Minibinder variants against a Selenomonadales phage tail protein

The target is a phage tail protein from Selenomonadales, possibly a single domain of it.

Target sequence: MNTGIKEQDIFGGVRGVVHLAVYRNGKLKSEETDHNLIVTTGREKLARLIGGGYNGRITHVGVGSGSAAAIDTDTGLTDAVLVPVQSTSYAGTKARFDFVIGNGDANGLLIRELGLFFGDGAMFSRRVRKSVIGKEDDISITGYWEIYF

Starting binder sequence: MSPAERQYAREAIEAVERAIAELERNPGDIRAAERIIQDFFERLGKRPTRGQRIAAFVLKLLEIYAGEEEPDVEKLIRKVREQLARLQRLERQ

Predicted complex (target, then binder):
Amino acid sequence: MNTGIKEQDIFGGVRGVVHLAVYRNGKLKSEETDHNLIVTTGREKLARLIGGGYNGRITHVGVGSGSAAAIDTDTGLTDAVLVPVQSTSYAGTKARFDFVIGNGDANGLLIRELGLFFGDGAMFSRRVRKSVIGKEDDISITGYWEIYF
Amino acid sequence: MSPAERQYAREAIEAVERAIAELERNPGDIRAAERIIQDFFERLGKRPTRGQRIAAFVLKLLEIYAGEEEPDVEKLIRKVREQLARLQRLERQ
Repeated sequence: MNTGIKEQDIFGGVRGVVHLAVYRNGKLKSEETDHNLIVTTGREKLARLIGGGYNGRITHVGVGSGSAAAIDTDTGLTDAVLVPVQSTSYAGTKARFDFVIGNGDANGLLIRELGLFFGDGAMFSRRVRKSVIGKEDDISITGYWEIYF
Repeated sequence: MSPAERQYAREAIEAVERAIAELERNPGDIRAAERIIQDFFERLGKRPTRGQRIAAFVLKLLEIYAGEEEPDVEKLIRKVREQLARLQRLERQ
């Protein structure tokens, strides 16, 4: 029997996905789920949370217009607009953050990227979209970001 | 704003004005207006400027409405005019 997965652990680390449902005039136009990249500042904040060096939480989802591929050293979004997380829930080792980018939010922005943010402004993770959402007042977006431990 | 960025904004204004005129002349063919903005980008290229971002938003609006079965072209024109105003304000800075 192969125990090659024993010590080294090719197990996955913390990971996340973000799901968006885009509505125009109340009608669903697209719906997709993508993986995120957890950035270095996010991992540093997790270390502090576990050790007691940070007493906060993820509080906002951001959208932005930047198109550069996600890399570990990213710290923010281009032309960022942040909306508060609407609710947070848990199931086992998963945390889920629900959010809405409503008809009045981020209008005039070409949304190419999203980010998940702590209350002190530090970014936890980022996703660069393959498709672009042209945000206008006819569009609302409902979504959730899930982080798996 | 650099002289090159201001000139880019001027060119974007002209392209958007032509797109609006085309929408008014031929509301049944939104793709024709879309092509006017595409041609602007092919001629001037992409720049990391606010003018480029506004023009790109106009292109996205045209793409969305052109894909609808019964597009509200009057609403589209109003939205594109809002973006034209943004470009004009930018150019005057």

All structures and effects on binding described here are computational predictions, not measurements.

The first variant combines Y65K and K79H. In the starting binder, Tyr65 on helix 3 lies against target Arg24 and hydrogen-bonds to it, while Lys79 on helix 4 forms salt bridges with target Glu136 and Asp137. In this variant, the binder's predicted hold on the target is weaker. No reliable bound structure emerges. Lysine would bring positive charge near an arginine, and a mostly neutral histidine would pair poorly with acids, so either mutation could be responsible.

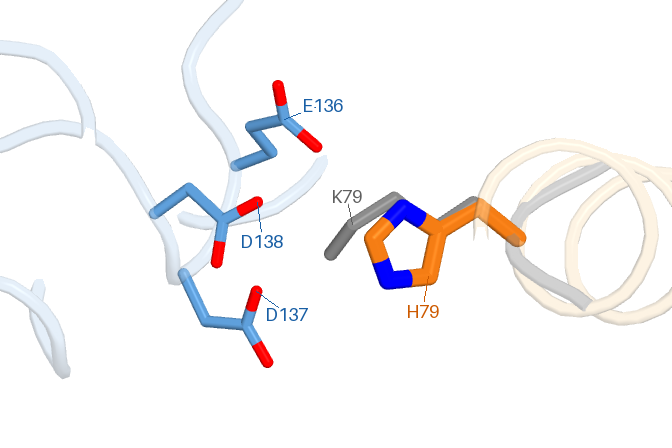
K79H, overlaid on the earlier design's pose near target Glu136, Asp137 and Asp138, with the old side chain in gray, the new one in orange and target residues in blue. Each close-up shows one of several predicted models, with close polar atoms joined by dashes; the text counts only contacts that most of the models share.

A56V changes an alanine on binder helix 3 that only grazes target Leu110. With this mutation, predicted affinity falls below that of the starting design. The binder's placement becomes uncertain, so contacts cannot explain the result. One possibility is that valine, which branches close to the backbone, suits the helix poorly and gains nothing in return.

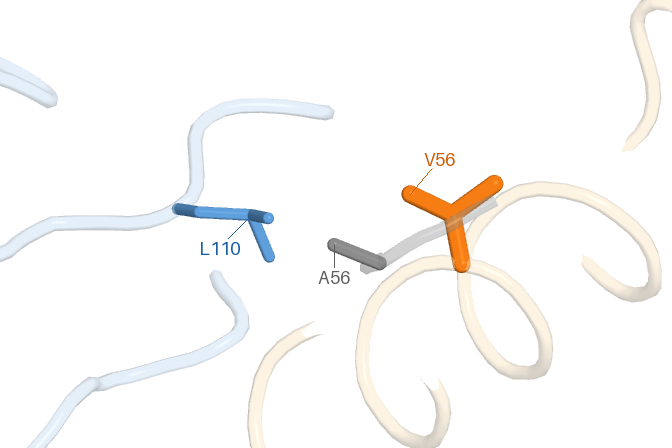
A56V beside target Leu110.

Y65D replaces the binder tyrosine that rests on target Arg24 and hydrogen-bonds to it. The prediction flags affinity as down, and gives no dependable pose. Aspartate could in principle pair with arginine, but it is short and lacks the ring's broad surface, which may matter more here than an opposite charge.

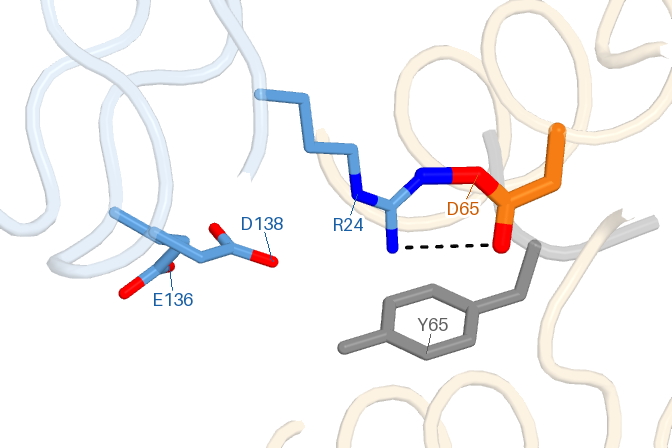
Y65D with target Arg24, Glu136 and Asp138.

F57N and K75Y are tried together. Phe57, on binder helix 3, covers a patch of target strands made of Gly108, Leu109, Leu110, Gly134 and Lys135, and Lys75 on helix 4 forms a salt bridge with target Asp138. Predicted affinity following the pair turns out lower. The new contacts cannot be assigned. Removing both a large nonpolar surface and a charge pair is a plausible cause, though their shares cannot be separated.

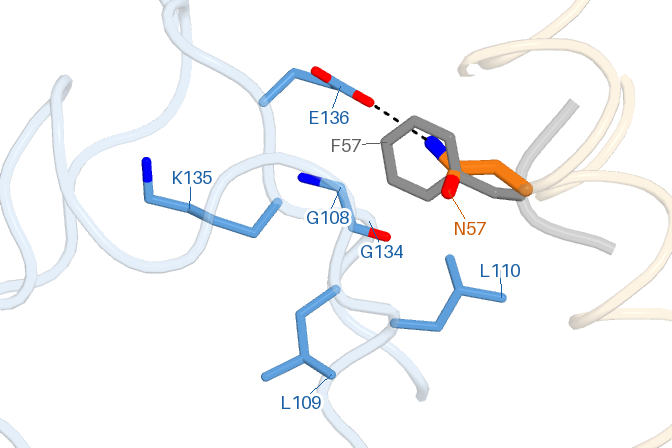
F57N among target Gly108, Leu109, Leu110, Gly134, Lys135 and Glu136.

R53S and R86L remove arginines from the starting binder. Arg53 on helix 3 forms a salt bridge with Asp79 in a target loop, and Arg86 on helix 4 just brushes target Gly108. The modelled hold on the target is weaker, and the binder has no well-defined position. Serine is short and uncharged, so the lost salt bridge is a reasonable suspect, but R86L may also contribute.

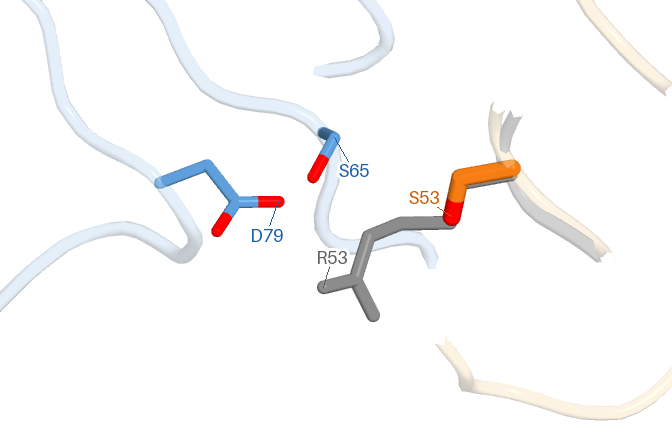
R53S, overlaid on the earlier design's pose, with target Ser65 and Asp79.

K79E reverses the charge of the binder lysine that pairs with target Glu136 and Asp137. When the binder is modified this way, its computed affinity falls. There is no trustworthy pose to inspect, but glutamate would probably turn attraction to this acidic loop into repulsion. The earlier variant containing K79H also fits a preference for positive charge here.

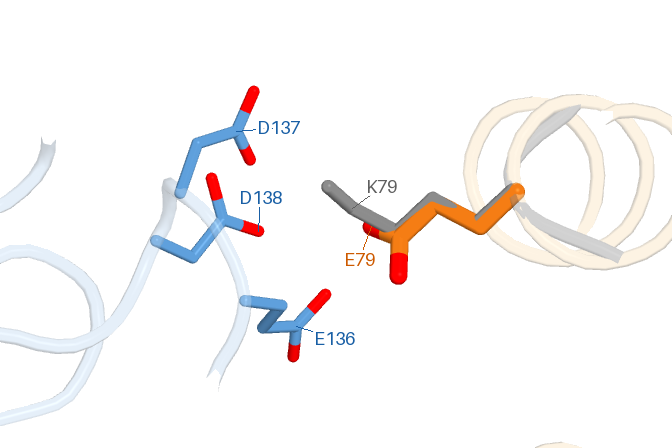
K79E, overlaid on the earlier design's pose, with target Glu136, Asp137 and Asp138.

R86S, on its own, shortens the binder arginine at the edge of target Gly108. The computed call on affinity is down, with the bound arrangement left unresolved. So marginal a starting contact does not explain the loss.

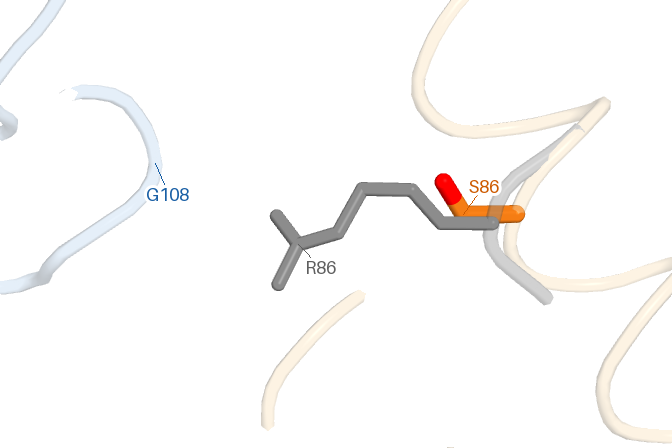
R86S near target Gly108.

F57I and R86N change the binder's ring over the target strands and its light contact with target Gly108. Affinity following these mutations is predicted to be lower. The binder cannot be placed reliably. Isoleucine is still hydrophobic but may not lie across a glycine-containing surface as a flat ring does, although its effect is not isolated from that of R86N.

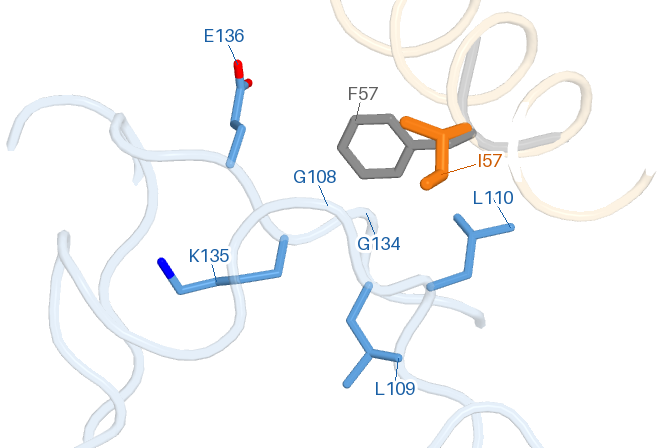
F57I, overlaid on the earlier design's pose, with target Gly108, Leu109, Leu110, Gly134, Lys135 and Glu136.

I64A and E68P both alter partners of target Arg24. Binder Ile64 leans on it from helix 3, and Glu68 forms a salt bridge with it from the following loop. In this variant, the predicted hold is weaker, and no clear binding mode appears. Alanine offers less surface, while proline removes a charge and restricts the backbone, and any of these could account for the result.

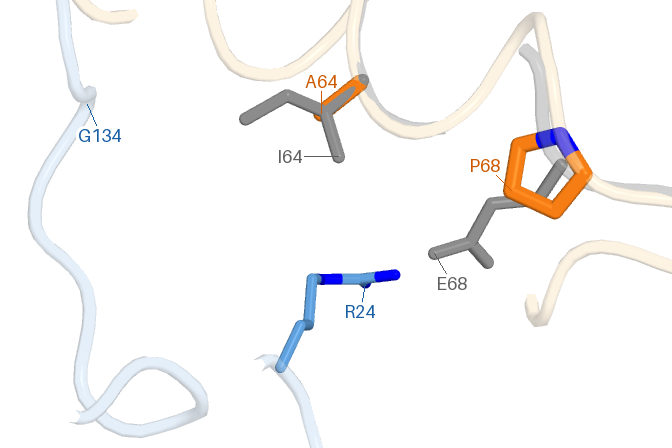
I64A and E68P, overlaid on the earlier design's pose, with target Arg24 and Gly134.

F57S changes only the binder phenylalanine that spans the target strands around Leu110 and Gly134. With serine in its place, expected affinity drops, and the starting design remains the best so far. The pose is again uncertain. This single mutation shows that position 57 matters by itself, and the asparagine and isoleucine variants are consistent with the patch needing a broad aromatic side chain.

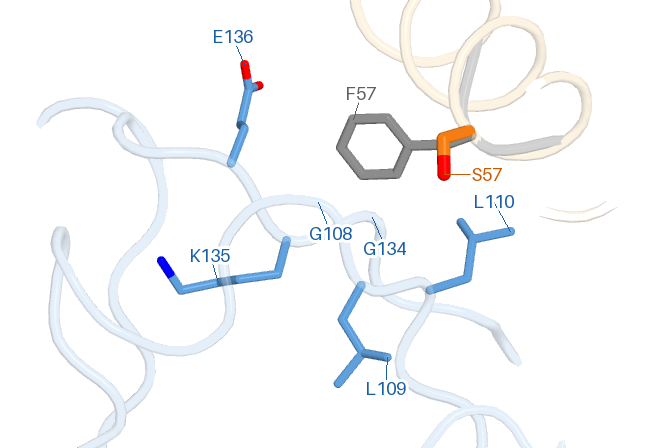
F57S, overlaid on the earlier design's pose, with target Gly108, Leu109, Leu110, Gly134, Lys135 and Glu136.

I64R puts a long, positive side chain where binder Ile64 touches target Arg24. The prediction marks affinity as up, and this becomes the best design so far. Arg64 still lies against target Arg24, with like charges close together, but also forms salt bridges with target Glu136 and Asp138. Elsewhere, binder Arg53 gains contact with target Thr78. Reaching the acidic loop, which isoleucine cannot pair with, probably outweighs the nearby repulsion.

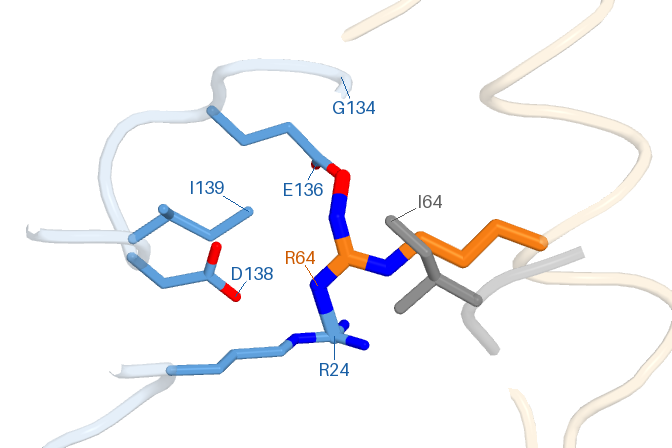
I64R with target Arg24, Gly134, Glu136, Asp138 and Ile139.

T49P and R50K are added to the I64R design. Binder Thr49, in the loop before helix 3, has no consistent target contact, and Arg50 on that helix only skims target Asp79. Predicted affinity turns out far lower, with no settled pose. The old contacts do not account for so large a loss. Proline may disturb the start of the helix, where threonine often serves as a cap, but neither mutation is tested alone.

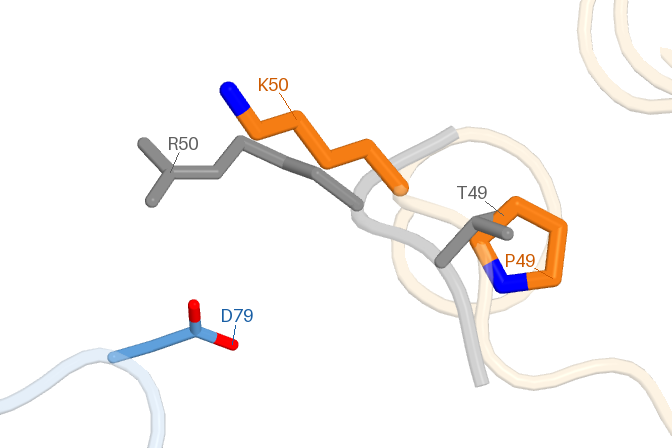
R50K and T49P with target Asp79.

A56E and R86N are also made on the I64R design. There, binder Ala56 makes glancing contact with target Leu110, and binder Arg86 hydrogen-bonds to the backbone of target Gly108. In this variant, the predicted hold is stronger, and both mutations are carried forward. Glu56 lies along target Leu110 and forms a salt bridge with target Arg112. Asn86 makes no lasting contact, and binder Arg64 loses its salt bridge to target Asp138. The contacts suggest that glutamate supplies reach and charge that alanine and valine lack, but the gain belongs to the pair.

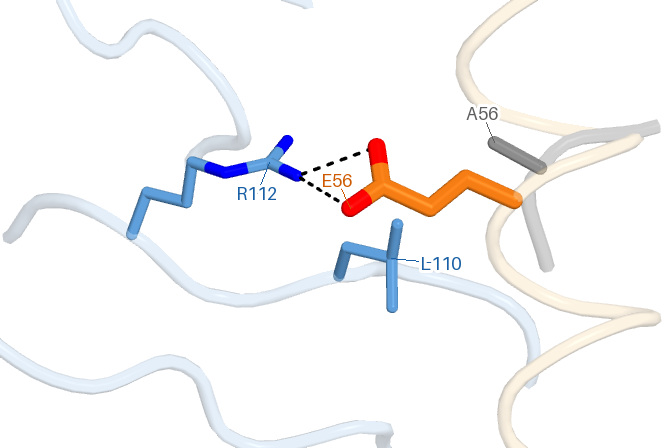
A56E with target Leu110 and Arg112.

I36L exchanges similar hydrophobic residues on binder helix 2, at a position with no regular target contact. With this change, computed affinity holds about steady, and the mutation is not kept. Leu36 likewise stays off the target, which probably explains the result. Binder Lys79 comes near the like charge of target Arg24, with no evident net cost.

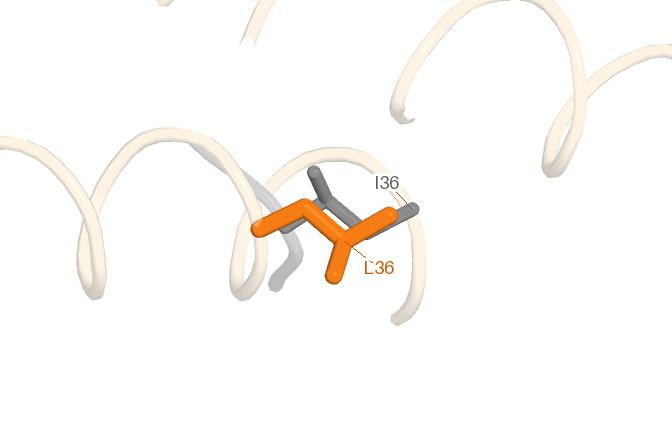
I36L, with no target residue close enough to be drawn.

R50K and R53N both change binder helix 3. In the best design so far, Arg50 scarcely reaches target Asp79, whereas Arg53 forms a salt bridge with it, rests on target Thr78 and hydrogen-bonds to target Ser65. Predicted affinity is flagged as sharply down, and the binder's position is unclear. Asparagine probably lacks the length and charge to replace Arg53. However, R50K was also present in the large loss with T49P and may share the blame.

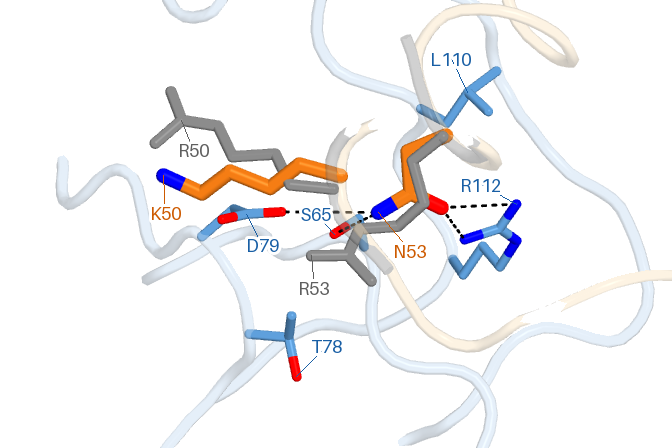
R53N and R50K with target Ser65, Thr78, Asp79, Leu110 and Arg112.

K60I and L61Y alter neighbors on binder helix 3, where Lys60 lies against target Leu110 and Leu61 against target Glu136. Modelled affinity following the pair turns out far lower. No credible complex is available to show why. Isoleucine may be too short or awkwardly branched at position 60, or tyrosine too bulky at position 61.

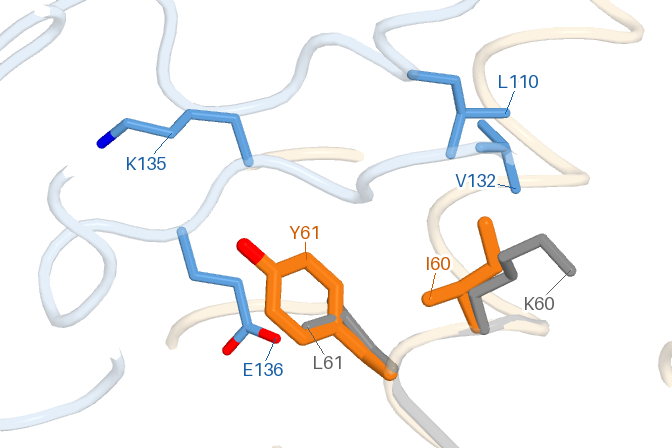
L61Y and K60I, overlaid on the earlier design's pose, with target Leu110, Val132, Lys135 and Glu136.

K60Y replaces the same binder lysine on target Leu110 and leaves Leu61 in place. In the K60Y variant, the binder's predicted hold is stronger, making it the best design so far. Tyr60 keeps contact with target Leu110 and extends over target Gly134 and Glu136, hydrogen-bonding to the Gly134 backbone and to Glu136. Binder Lys79 loses its salt bridge to target Asp137. Tyrosine likely suits this spot because its ring can cover the strand surface while its hydroxyl meets polar groups at the edge.

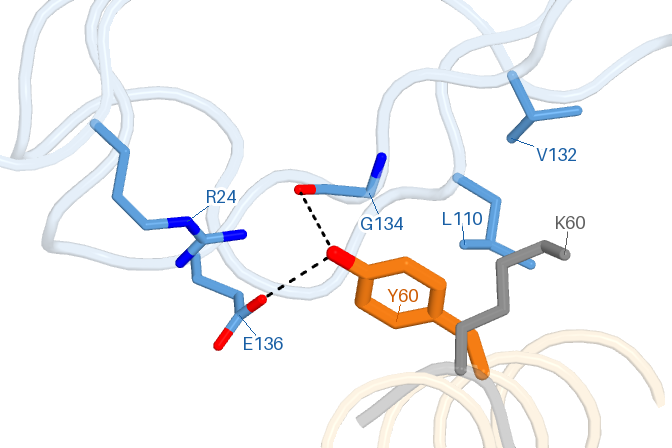
K60Y with target Arg24, Leu110, Val132, Gly134 and Glu136.

R53N and R64W are tried on the design carrying Tyr60. Binder Arg53 lies against target Thr78 and Asp79 and pairs with the latter's charge, while binder Arg64 touches target Arg24 and forms a salt bridge with target Glu136. With these mutations, predicted affinity falls steeply, and neither is kept. The new contacts are uncertain. Losing positive partners for both acidic loops is a likely cause, and tryptophan's bulk may add to it.

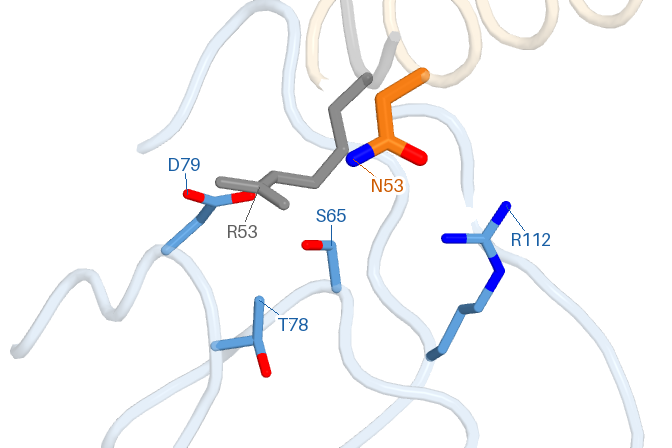
R53N with target Ser65, Thr78, Asp79 and Arg112.

The best design overall carries A56E, K60Y, I64R and R86N. It ranks far above the start in predicted binding, and its interface is modelled with confidence.

Final binder sequence: MSPAERQYAREAIEAVERAIAELERNPGDIRAAERIIQDFFERLGKRPTRGQRIAEFVLYLLERYAGEEEPDVEKLIRKVREQLANLQRLERQ

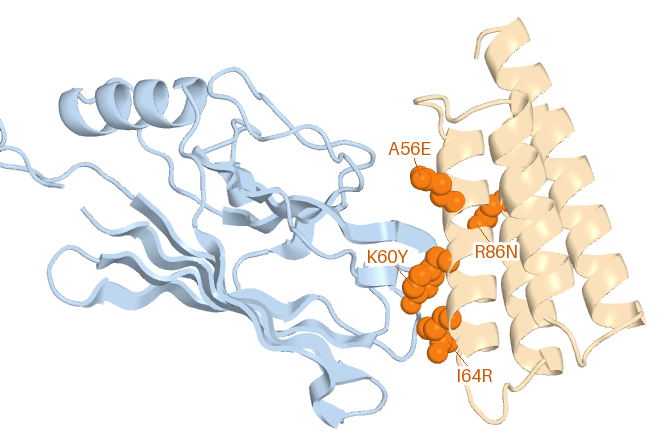
The final complex, with the target in pale blue, the binder in pale orange and the side chains that differ from the start as orange spheres.

For this target, the predictions favor an interface carried mainly by binder helix 3, with aromatic side chains in the middle and charged ones on either side. Binder Phe57 and Tyr60 cover the target strands around Leu110 and Gly134, with the tyrosine adding hydrogen bonds, and binder Leu61 rests against target Glu136. Long positive side chains suit the acidic loops: binder Arg53 meets target Asp79, and binder Arg64 and Lys79, the latter from helix 4, meet target Glu136. Glutamate at binder position 56 complements target Arg112, though it is tested only alongside R86N.

The predictions argue against giving up the ring at binder position 57, placing an acid at 79 or using valine at 56. Y65D and R86S are also unfavorable in the starting design, even though neither position is part of the final interface. Variants that remove binder Arg53, put proline in the loops flanking helix 3, or combine K60I with L61Y all fare worse, but each carries paired mutations, so those cautions apply most firmly to the combinations tried.